Designing an antibody Fv against a Moritella HPt domain-containing protein

Target sequence: MNIDISDSLRHFFGRYSEERRLPLYRALVEELVNIHQQTALVDNDEKLNALKHQLKGICRYLSLALDEQINMMATLGQLHCLTDNIYGQVAAIEDEL

Starting Fv: VH: QVQLVQSGAEVKKPGSSVKVSCKASGGARLAALIHWVRQAPGQGLEYLGYIFPLRDQTNYNEKFKGRVTITADKSTSTAYMELSSLRSEDTAVYYCARGLPIPTDGNRDYWGQGTMVTVSS VL: DVVMTQSPLSLPVTLGQPASISCRSSQSLVDKFGTNLLYWFQQRPGQSPRRLIYKASNRDSGVPDRFSGSGSGTDFTLKISRVEAEDVGVYYCMQSINLLWTFGQGTKLEIK

Co-folded model of the target and the binder:
């Protein structure tokens, strides 16, 4: 699942002063890495709904309308793929902050 | 632009230690992994290990465990690689590289310019 | 330990002709999600390495389309459809299955 969220990220960080952006960016990166690692480490889908809830929270915070897409995900692999895509785009905008 | 600038060349005696620095600038805030790679004269690339500075997590190539220590100072955006008990076969150019744990099309690698370390008696 | 084996180790090529470099790993580089964690790097004379191809077949930004990667599992190939003078250098495959990198021996590409 590939979505382009770059403009949404720029809008989100644009609300804050330069001084405030780094702590927000670090927190966002830490949360995405945590979800990404957990989808890779968990052997079964017992934790799937908890991880979906965490990613939805991040997406709402970033003003990304992804609730329905995440709700329909049935496997850790689907969630891992979306998290991978979101993290890559978050990392790519680091130079602009 | 992201830049990685490394410390200057060093000449060391066998049995001593060397500490190479790698300073990130131009937007790099140590949010990614910092990898260390070396290259002996006329030879290929050899991996040493990485640090994930946000979590202070390190992992090392087993060949170098016990001799290599990788650290980072988030306040200065600088990573360090220290190699102890130097031998002549440790003579090499040492590179740092910034790579994301999740490589995607938007995530270019960035490499330092390299630091020549010469180990001779 | 993952062992990465490249062939050939030396590759003289006439300008404008194709070049092909093989990389074989001692174990599958496919992660649990089906991704091939295989990468190709170029090191021009006197320069630091740079990544050309990520996840076996994806070109990095700014890499000419004459470069292509293919393969899966344990066998991978880098192709240059028409070699140019700027392509001189050493090419490395690399795996990252556990975030620790292992490089192949390198293939030195030269213009004959």
């Amino acid at each position: 699942m590939n979505i382009d969220i770059s403009d949404s990220l720029r809008h989100f960080f644009g609300r804050y002063s330069e001084e405030r952006r780094l702590p927000l960016y670090r927190a966002l990166v830490e949360e995405l890495v945590n979800i990404h690692q957990q989808t890779a480490l968990v052997d079964n889908d017992e934790k799937l709904n908890a991880l979906k809830h965490q990613l939805k929270g991040i997406c709402r915070y970033l003003s990304l309308a992804l609730d329905e897409q995440i709700n329909m995900m049935a496997t850790l692999g689907q969630l891992h793929c979306l998290t991978d895509n979101i993290y890559g785009q978050v990392a790519a905008i680091e130079d602009e902050l | 632009q992201v830049q990685l600038v490394q410390s200057g060349a060093e000449v060391k005696k066998p049995g001593s230690s060397v500490k190479v620095s790698c300073k990130a600038s131009g937007g790099a805030r140590l949010a990614a992994l910092i990898h260390w790679v070396r290259q002996a004269p006329g030879q290929g690339l050899e991996y040493l290990g990485y640090i994930f500075p946000l979590r202070d997590q390190t992992n090392y190539n087993e060949k170098f465990k016990g001799r290599v220590t990788i650290t980072a100072d988030k306040s200065t955006s600088t990573a360090y690689m220290e190699l102890s008990s130097l031998r002549s076969e440790d003579t090499a150019v040492y590179y740092c590289a910034r790579g994301l744990p999740i490589p995607t099309d938007g995530n270019r690698d960035y490499w330092g310019q390299g630091t020549m370390v010469t180990v001779s008696s | 330990d993952v062992v990465m084996t490249q062939s050939p180790l030396s590759l003289p090529v006439t300008l404008g002709q194709p070049a092909s470099i093989s990389c074989r790993s001692s174990q599958s580089l496919v992660d649990k999600f089906g991704t091939n964690l295989l990468y190709w790097f170029q090191q021009r004379p006197g320069q630091s390495p740079r990544r050309l191809i990520y996840k076996a077949s994806n070109r990095d930004s700014g890499v000419p389309d004459r470069f292509s990667g293919s393969g899966s599992g344990t066998d991978f190939t880098l192709k240059i459809s028409r070699v140019e003078a700027e392509d001189v250098g050493v090419y490395y495959c690399m795996q990252s299955i556990n975030l620790l990198w292992t490089f192949g021996q390198g293939t030195k590409l030269e213009i004959k």

The site is mostly helical, with nonpolar residues such as V29, V33, Y87 and A91 alongside the acidic E30, D84 and E94. Binder residues and mutations are marked VH or VL, while unmarked residues belong to the target. Numbering runs sequentially along each chain, without an antibody scheme. All structures and outcomes here come from computation, not measurement. Each trial is compared with the parent sequence, the best design up to that point.

1. VH T104 rests against G88. What does VH T104->R do? Prediction: Computed binding goes up, and the mutation is kept. Arginine touches N85 and G88, and forms a salt bridge with D84 and a hydrogen bond to its backbone. Reaching D84 probably explains the gain.

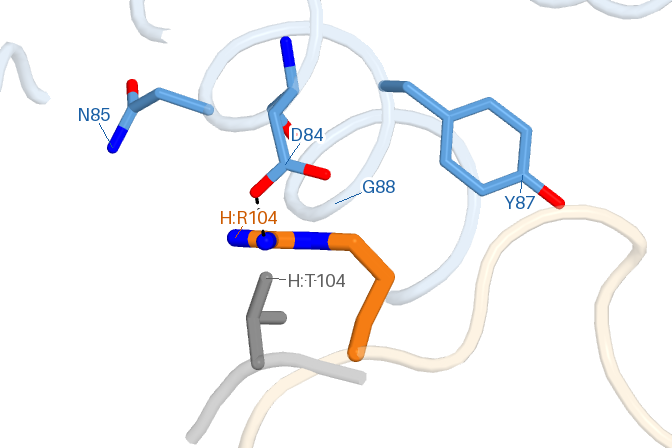
VH T104->R near D84 and G88, with the old side chain gray, the new one orange and target residues blue. Dashes in these pictures mark polar contacts in a single prediction; only those that persist from model to model count as bonds in the text.

2. VH P101 lies against Y87. How does VH P101->R fare? Prediction: The predicted effect is negative, so proline stays. Arginine only grazes H36, apparently too little to replace the Y87 contact.

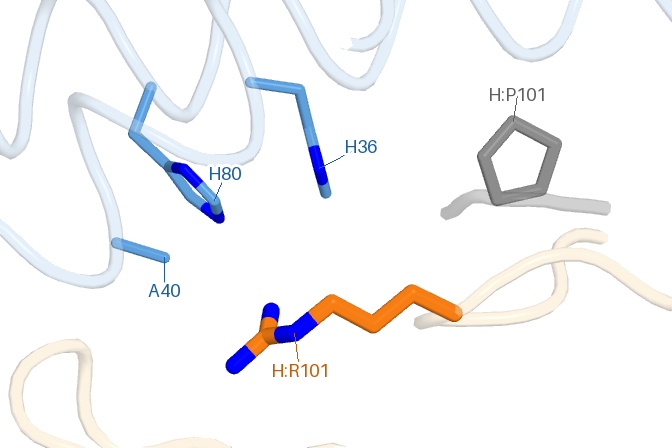
VH P101->R with H36, A40 and H80.

3. VH A28 touches Y25 and E94, and its backbone hydrogen-bonds to E94. What follows from VH A28->G? Prediction: The variant is more likely to bind, by the model, and becomes the parent sequence. Glycine keeps only the backbone bond, so the contacts do not explain the gain.

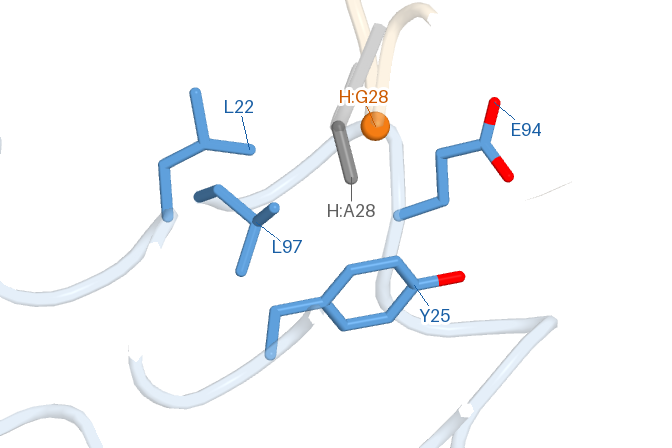
VH A28->G with Y25 and E94.

4. VH L54 contacts R26, V29 and E30, while VH R98 and VH R104 form salt bridges with E94 and D84, respectively. What about VH L54->F/R98->E/R104->D? Prediction: Computed binding goes down sharply, and the set is dropped. No reliable pose emerges. The new acids may repel the target's acids, though no mutation is tested alone.

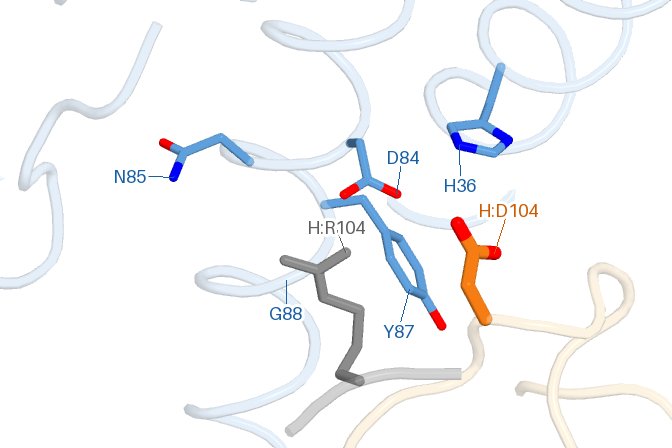
VH R104->D with D84, Y87 and G88.

5. VH P101 now touches both V33 and Y87. What does VH P101->R do alongside VH G28? Prediction: It is predicted to destabilize the complex greatly, and proline remains. The model cannot place the binder with confidence; this loop may rely on proline's rigidity in the present background.

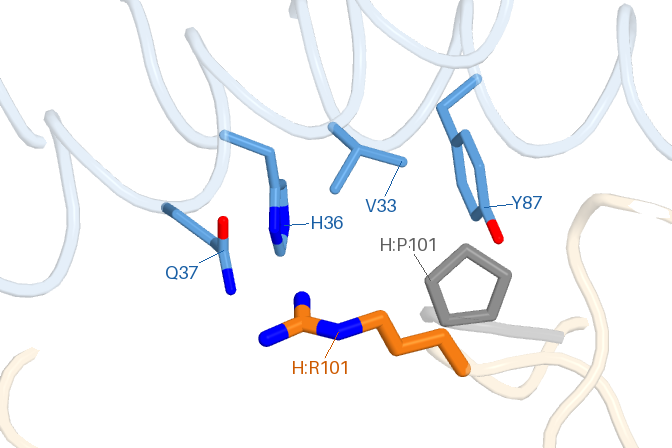
VH P101->R with V33 and Y87.

6. VH R29 leans on L22. Does VH R29->F matter? Prediction: Computed binding is about level, and the parent sequence stands. The pose shifts: the backbones of VH F29 and VH L30 bond to E94, and that of VH G27 to D95. Losses, including the bond from VH G28 to E94, may offset these gains.

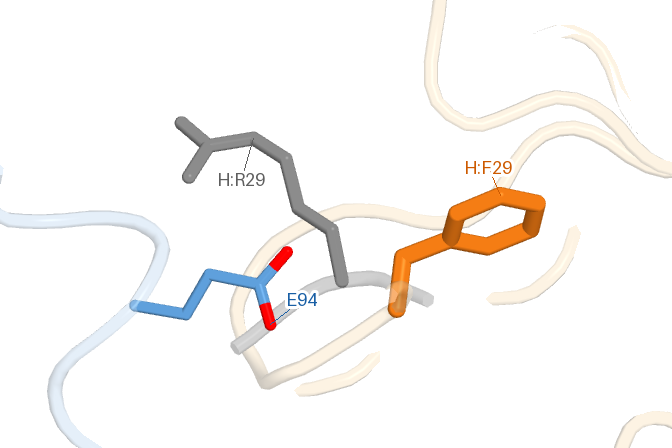
VH R29->F with E94.

7. VH G28 bonds to E94, VH R29 touches L22, and VH P101 meets V33 and Y87. What comes of VH G28->A/R29->F/P101->R? Prediction: The predicted effect is positive, and all three carry forward. In a shifted pose, alanine sits against A91 and E94, arginine lies on V33 and Y87, and the backbone bonds seen in trial 6 appear again. None of these residues was favored in the earlier single comparisons, so the benefit seems to depend on their combination.

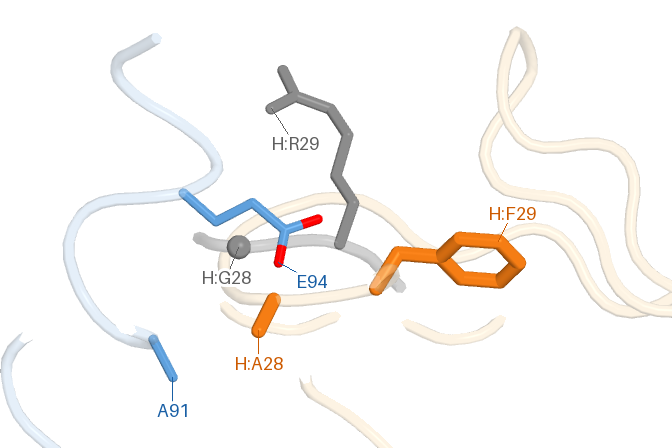
VH G28->A/R29->F with A91 and E94.

8. VH A28 now sits against A91 and E94. What happens with VH A28->K? Prediction: The variant is far less likely to bind, by the model, and is set aside. Lysine touches E94 and bonds to the L97 backbone, but the A91 contact and the bond from VH G27 to D95 disappear. A long side chain probably unseats the loop, despite new salt bridges elsewhere.

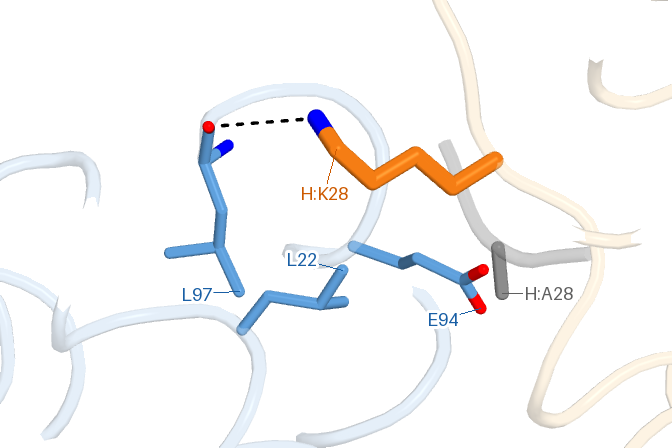
VH A28->K with E94 and L97.

9. VL F33 nestles among A40, L76, G77 and H80. What is the effect of VL F33->G? Prediction: Computed binding goes down, so phenylalanine stays. Glycine makes no lasting contact, and VL K32 loses its hydrogen bonds to the T39 and A40 backbones. The ring likely both covers this patch and steadies its neighbor.

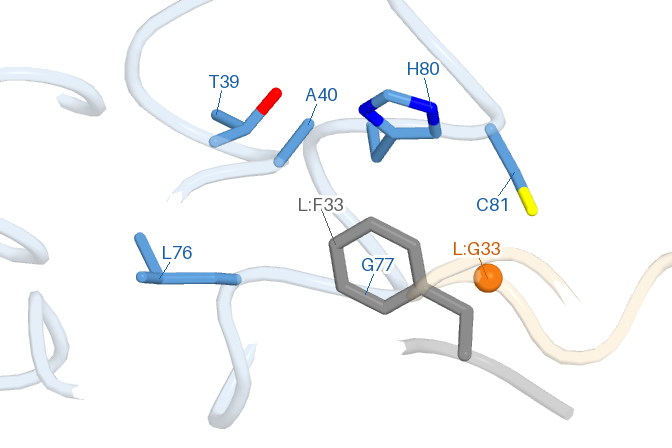
VL F33->G with A40, L76, G77 and H80.

10. VH A28 touches A91 and E94, the VH F29 backbone bonds to E94, and VH R55 pairs with E30 and hydrogen-bonds to N34. How does VH A28->Y/F29->H/R55->P fare? Prediction: The predicted effect is strongly negative, and none is kept. There is no dependable pose to inspect. Crowding by tyrosine and loss of the E30 salt bridge are plausible causes that this trial cannot separate.

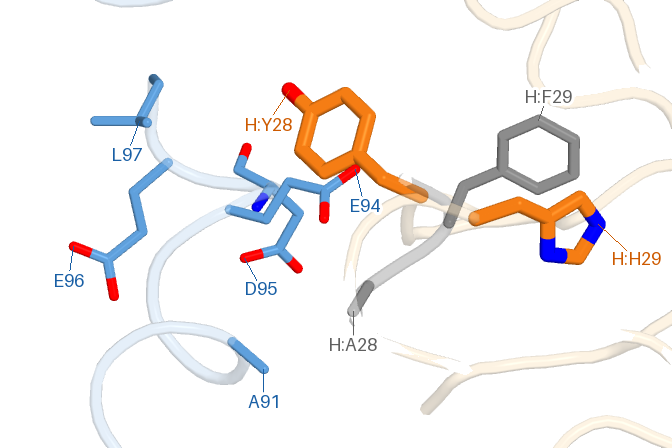
VH A28->Y/F29->H with A91, E94 and D95.

11. VH L100 contacts A91. What does VH L100->F bring? Prediction: It is predicted to destabilize the complex, and leucine is retained. Phenylalanine still reaches A91, but VH R101 loses V33 and Y87, suggesting that the larger ring displaces its neighbor.

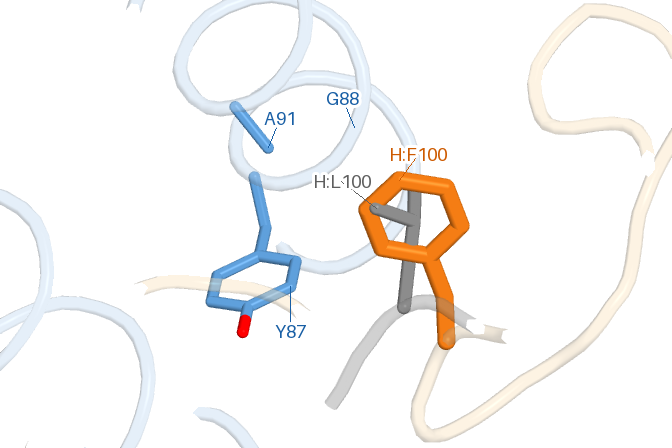
VH L100->F with Y87, G88 and A91.

12. VH F29 bonds to E94 through its backbone. What changes with VH F29->L? Prediction: Computed binding goes down steeply, and the mutation is discarded. That bond survives and some contacts form elsewhere, but VH G27 loses D95, VH A28 loses A91, and VH L30 no longer presses against E94. The ring may support the loop's shape in this pose.

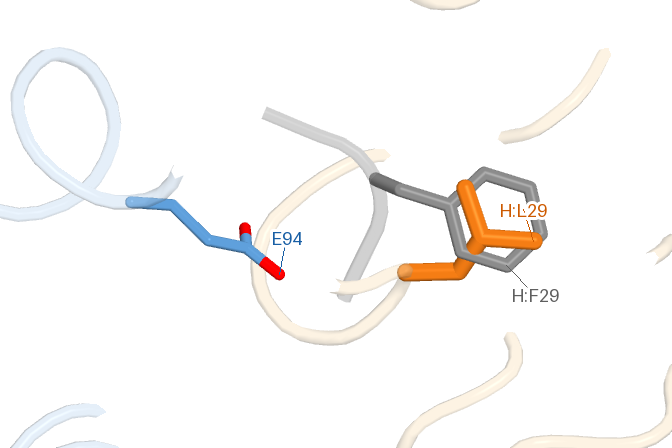
VH F29->L with E94.

13. VH R101 lies across V33 and Y87. How does VH R101->K compare? Prediction: The predicted effect is roughly neutral, so arginine stays. Lysine touches the same pair, although VL K32 loses its bond to A40. The hydrocarbon stretch common to both side chains probably supplies the packing.

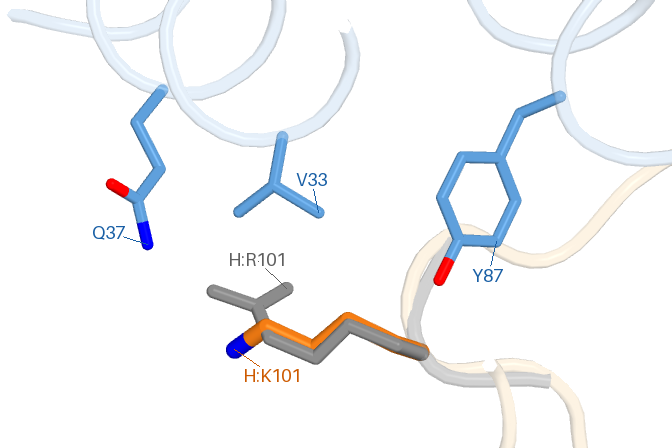
VH R101->K with V33, Q37 and Y87.

14. VH N107 brushes G88. What results from VH N107->G? Prediction: Computed binding is essentially unchanged, and the parent sequence stands. Glycine has no stable target contact, which suggests that asparagine contributes little here.

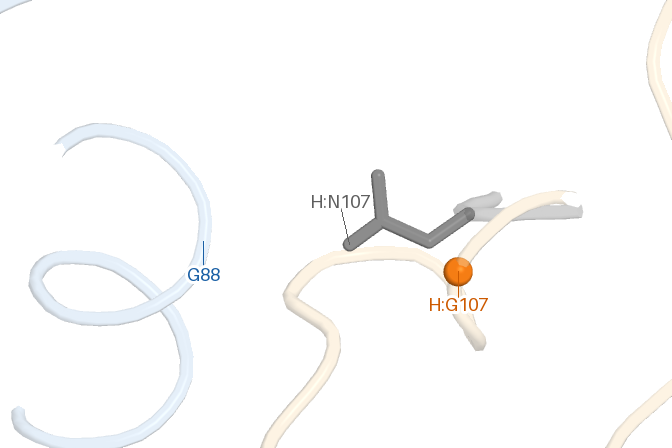
VH N107->G with G88.

15. VH L30 touches L22, R26 and E94, and its backbone bonds to E94. What does VH L30->S do? Prediction: By the model, the variant is much less likely to bind, so leucine remains. Serine meets Y25 and adds hydrogen bonds to R26 and E94, but neighboring contacts with D95 and A91 are lost. Polar bonds seem a poor substitute for leucine's nonpolar bulk.

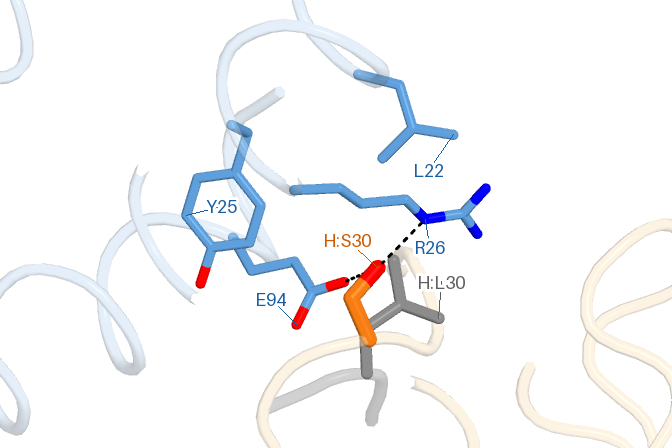
VH L30->S with L22, Y25, R26 and E94.

16. VH R104 now rests on N85 and G88. What follows from VH R104->S? Prediction: The mutation is predicted to stabilize the complex and joins the parent sequence. Serine sits against D84. Arginine had lost its salt bridge in this pose, so, as in trial 1, the gain may come from contact with D84.

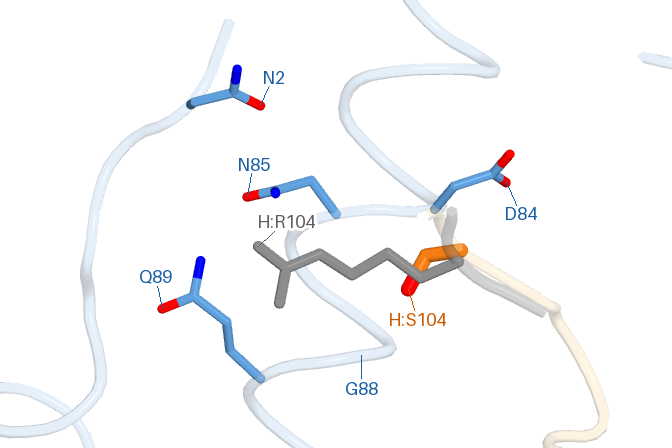
VH R104->S with D84, N85 and G88.

17. VH A31 touches V29, Y87 and A91, and its backbone bonds to Y87 and E94. How does VH A31->L fare? Prediction: Computed binding goes down greatly, and alanine stays. No trustworthy pose is found; leucine is probably too large for the space that the methyl group fills.

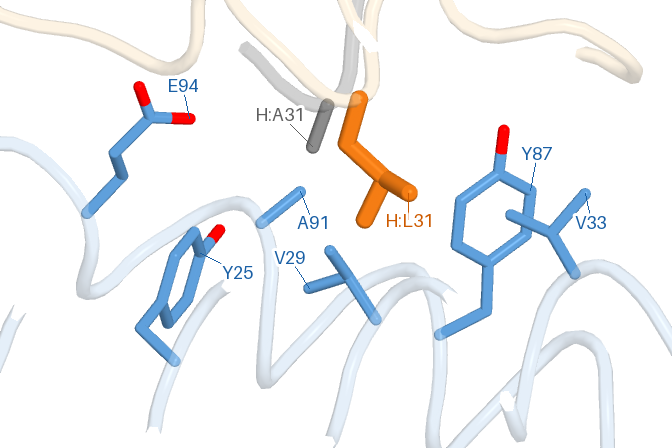
VH A31->L with V29, Y87, A91 and E94.

The best design overall comes from trial 16 and differs from the start by VH R29->F/P101->R/T104->S. By the model, it is far more likely to bind than the start, and its interface is predicted with confidence.

Final Fv: VH: QVQLVQSGAEVKKPGSSVKVSCKASGGAFLAALIHWVRQAPGQGLEYLGYIFPLRDQTNYNEKFKGRVTITADKSTSTAYMELSSLRSEDTAVYYCARGLRIPSDGNRDYWGQGTMVTVSS VL: DVVMTQSPLSLPVTLGQPASISCRSSQSLVDKFGTNLLYWFQQRPGQSPRRLIYKASNRDSGVPDRFSGSGSGTDFTLKISRVEAEDVGVYYCMQSINLLWTFGQGTKLEIK

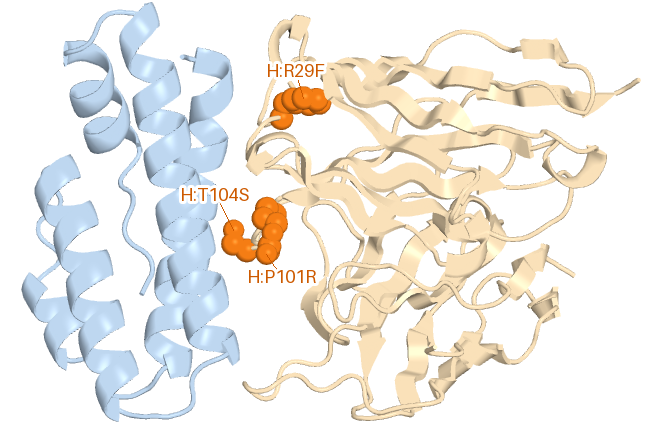
The final complex, with the target pale blue, the binder pale orange and side chains that differ from the start as orange spheres.

Against this target, the predictions favor a CDR-H1 loop whose backbone hydrogen-bonds to E94 and D95. In the final pose, that goes with small alanines at VH 28 and VH 31, phenylalanine at VH 29 and nonpolar leucine at VH 30. In CDR-H3, they favor leucine at VH 100 against A91 and serine at VH 104 against D84. Arginine or lysine suits VH 101, over V33 and Y87, but arginine is favored only alongside VH A28 and VH F29. VL 33 does better with its aromatic ring among A40, L76, G77 and H80.

The modelled interface also includes nonpolar packing by VH F52, VH L54 and VH I102, and salt bridges from VH R55 to E30 and VL K32 to D43, none tested individually. The predictions argue against bulky residues at VH 28 or VH 31, a ring at VH 100, and trimming VH F29, VH L30 or VL F33. Less certainly, they also argue against acids facing D84 and E94.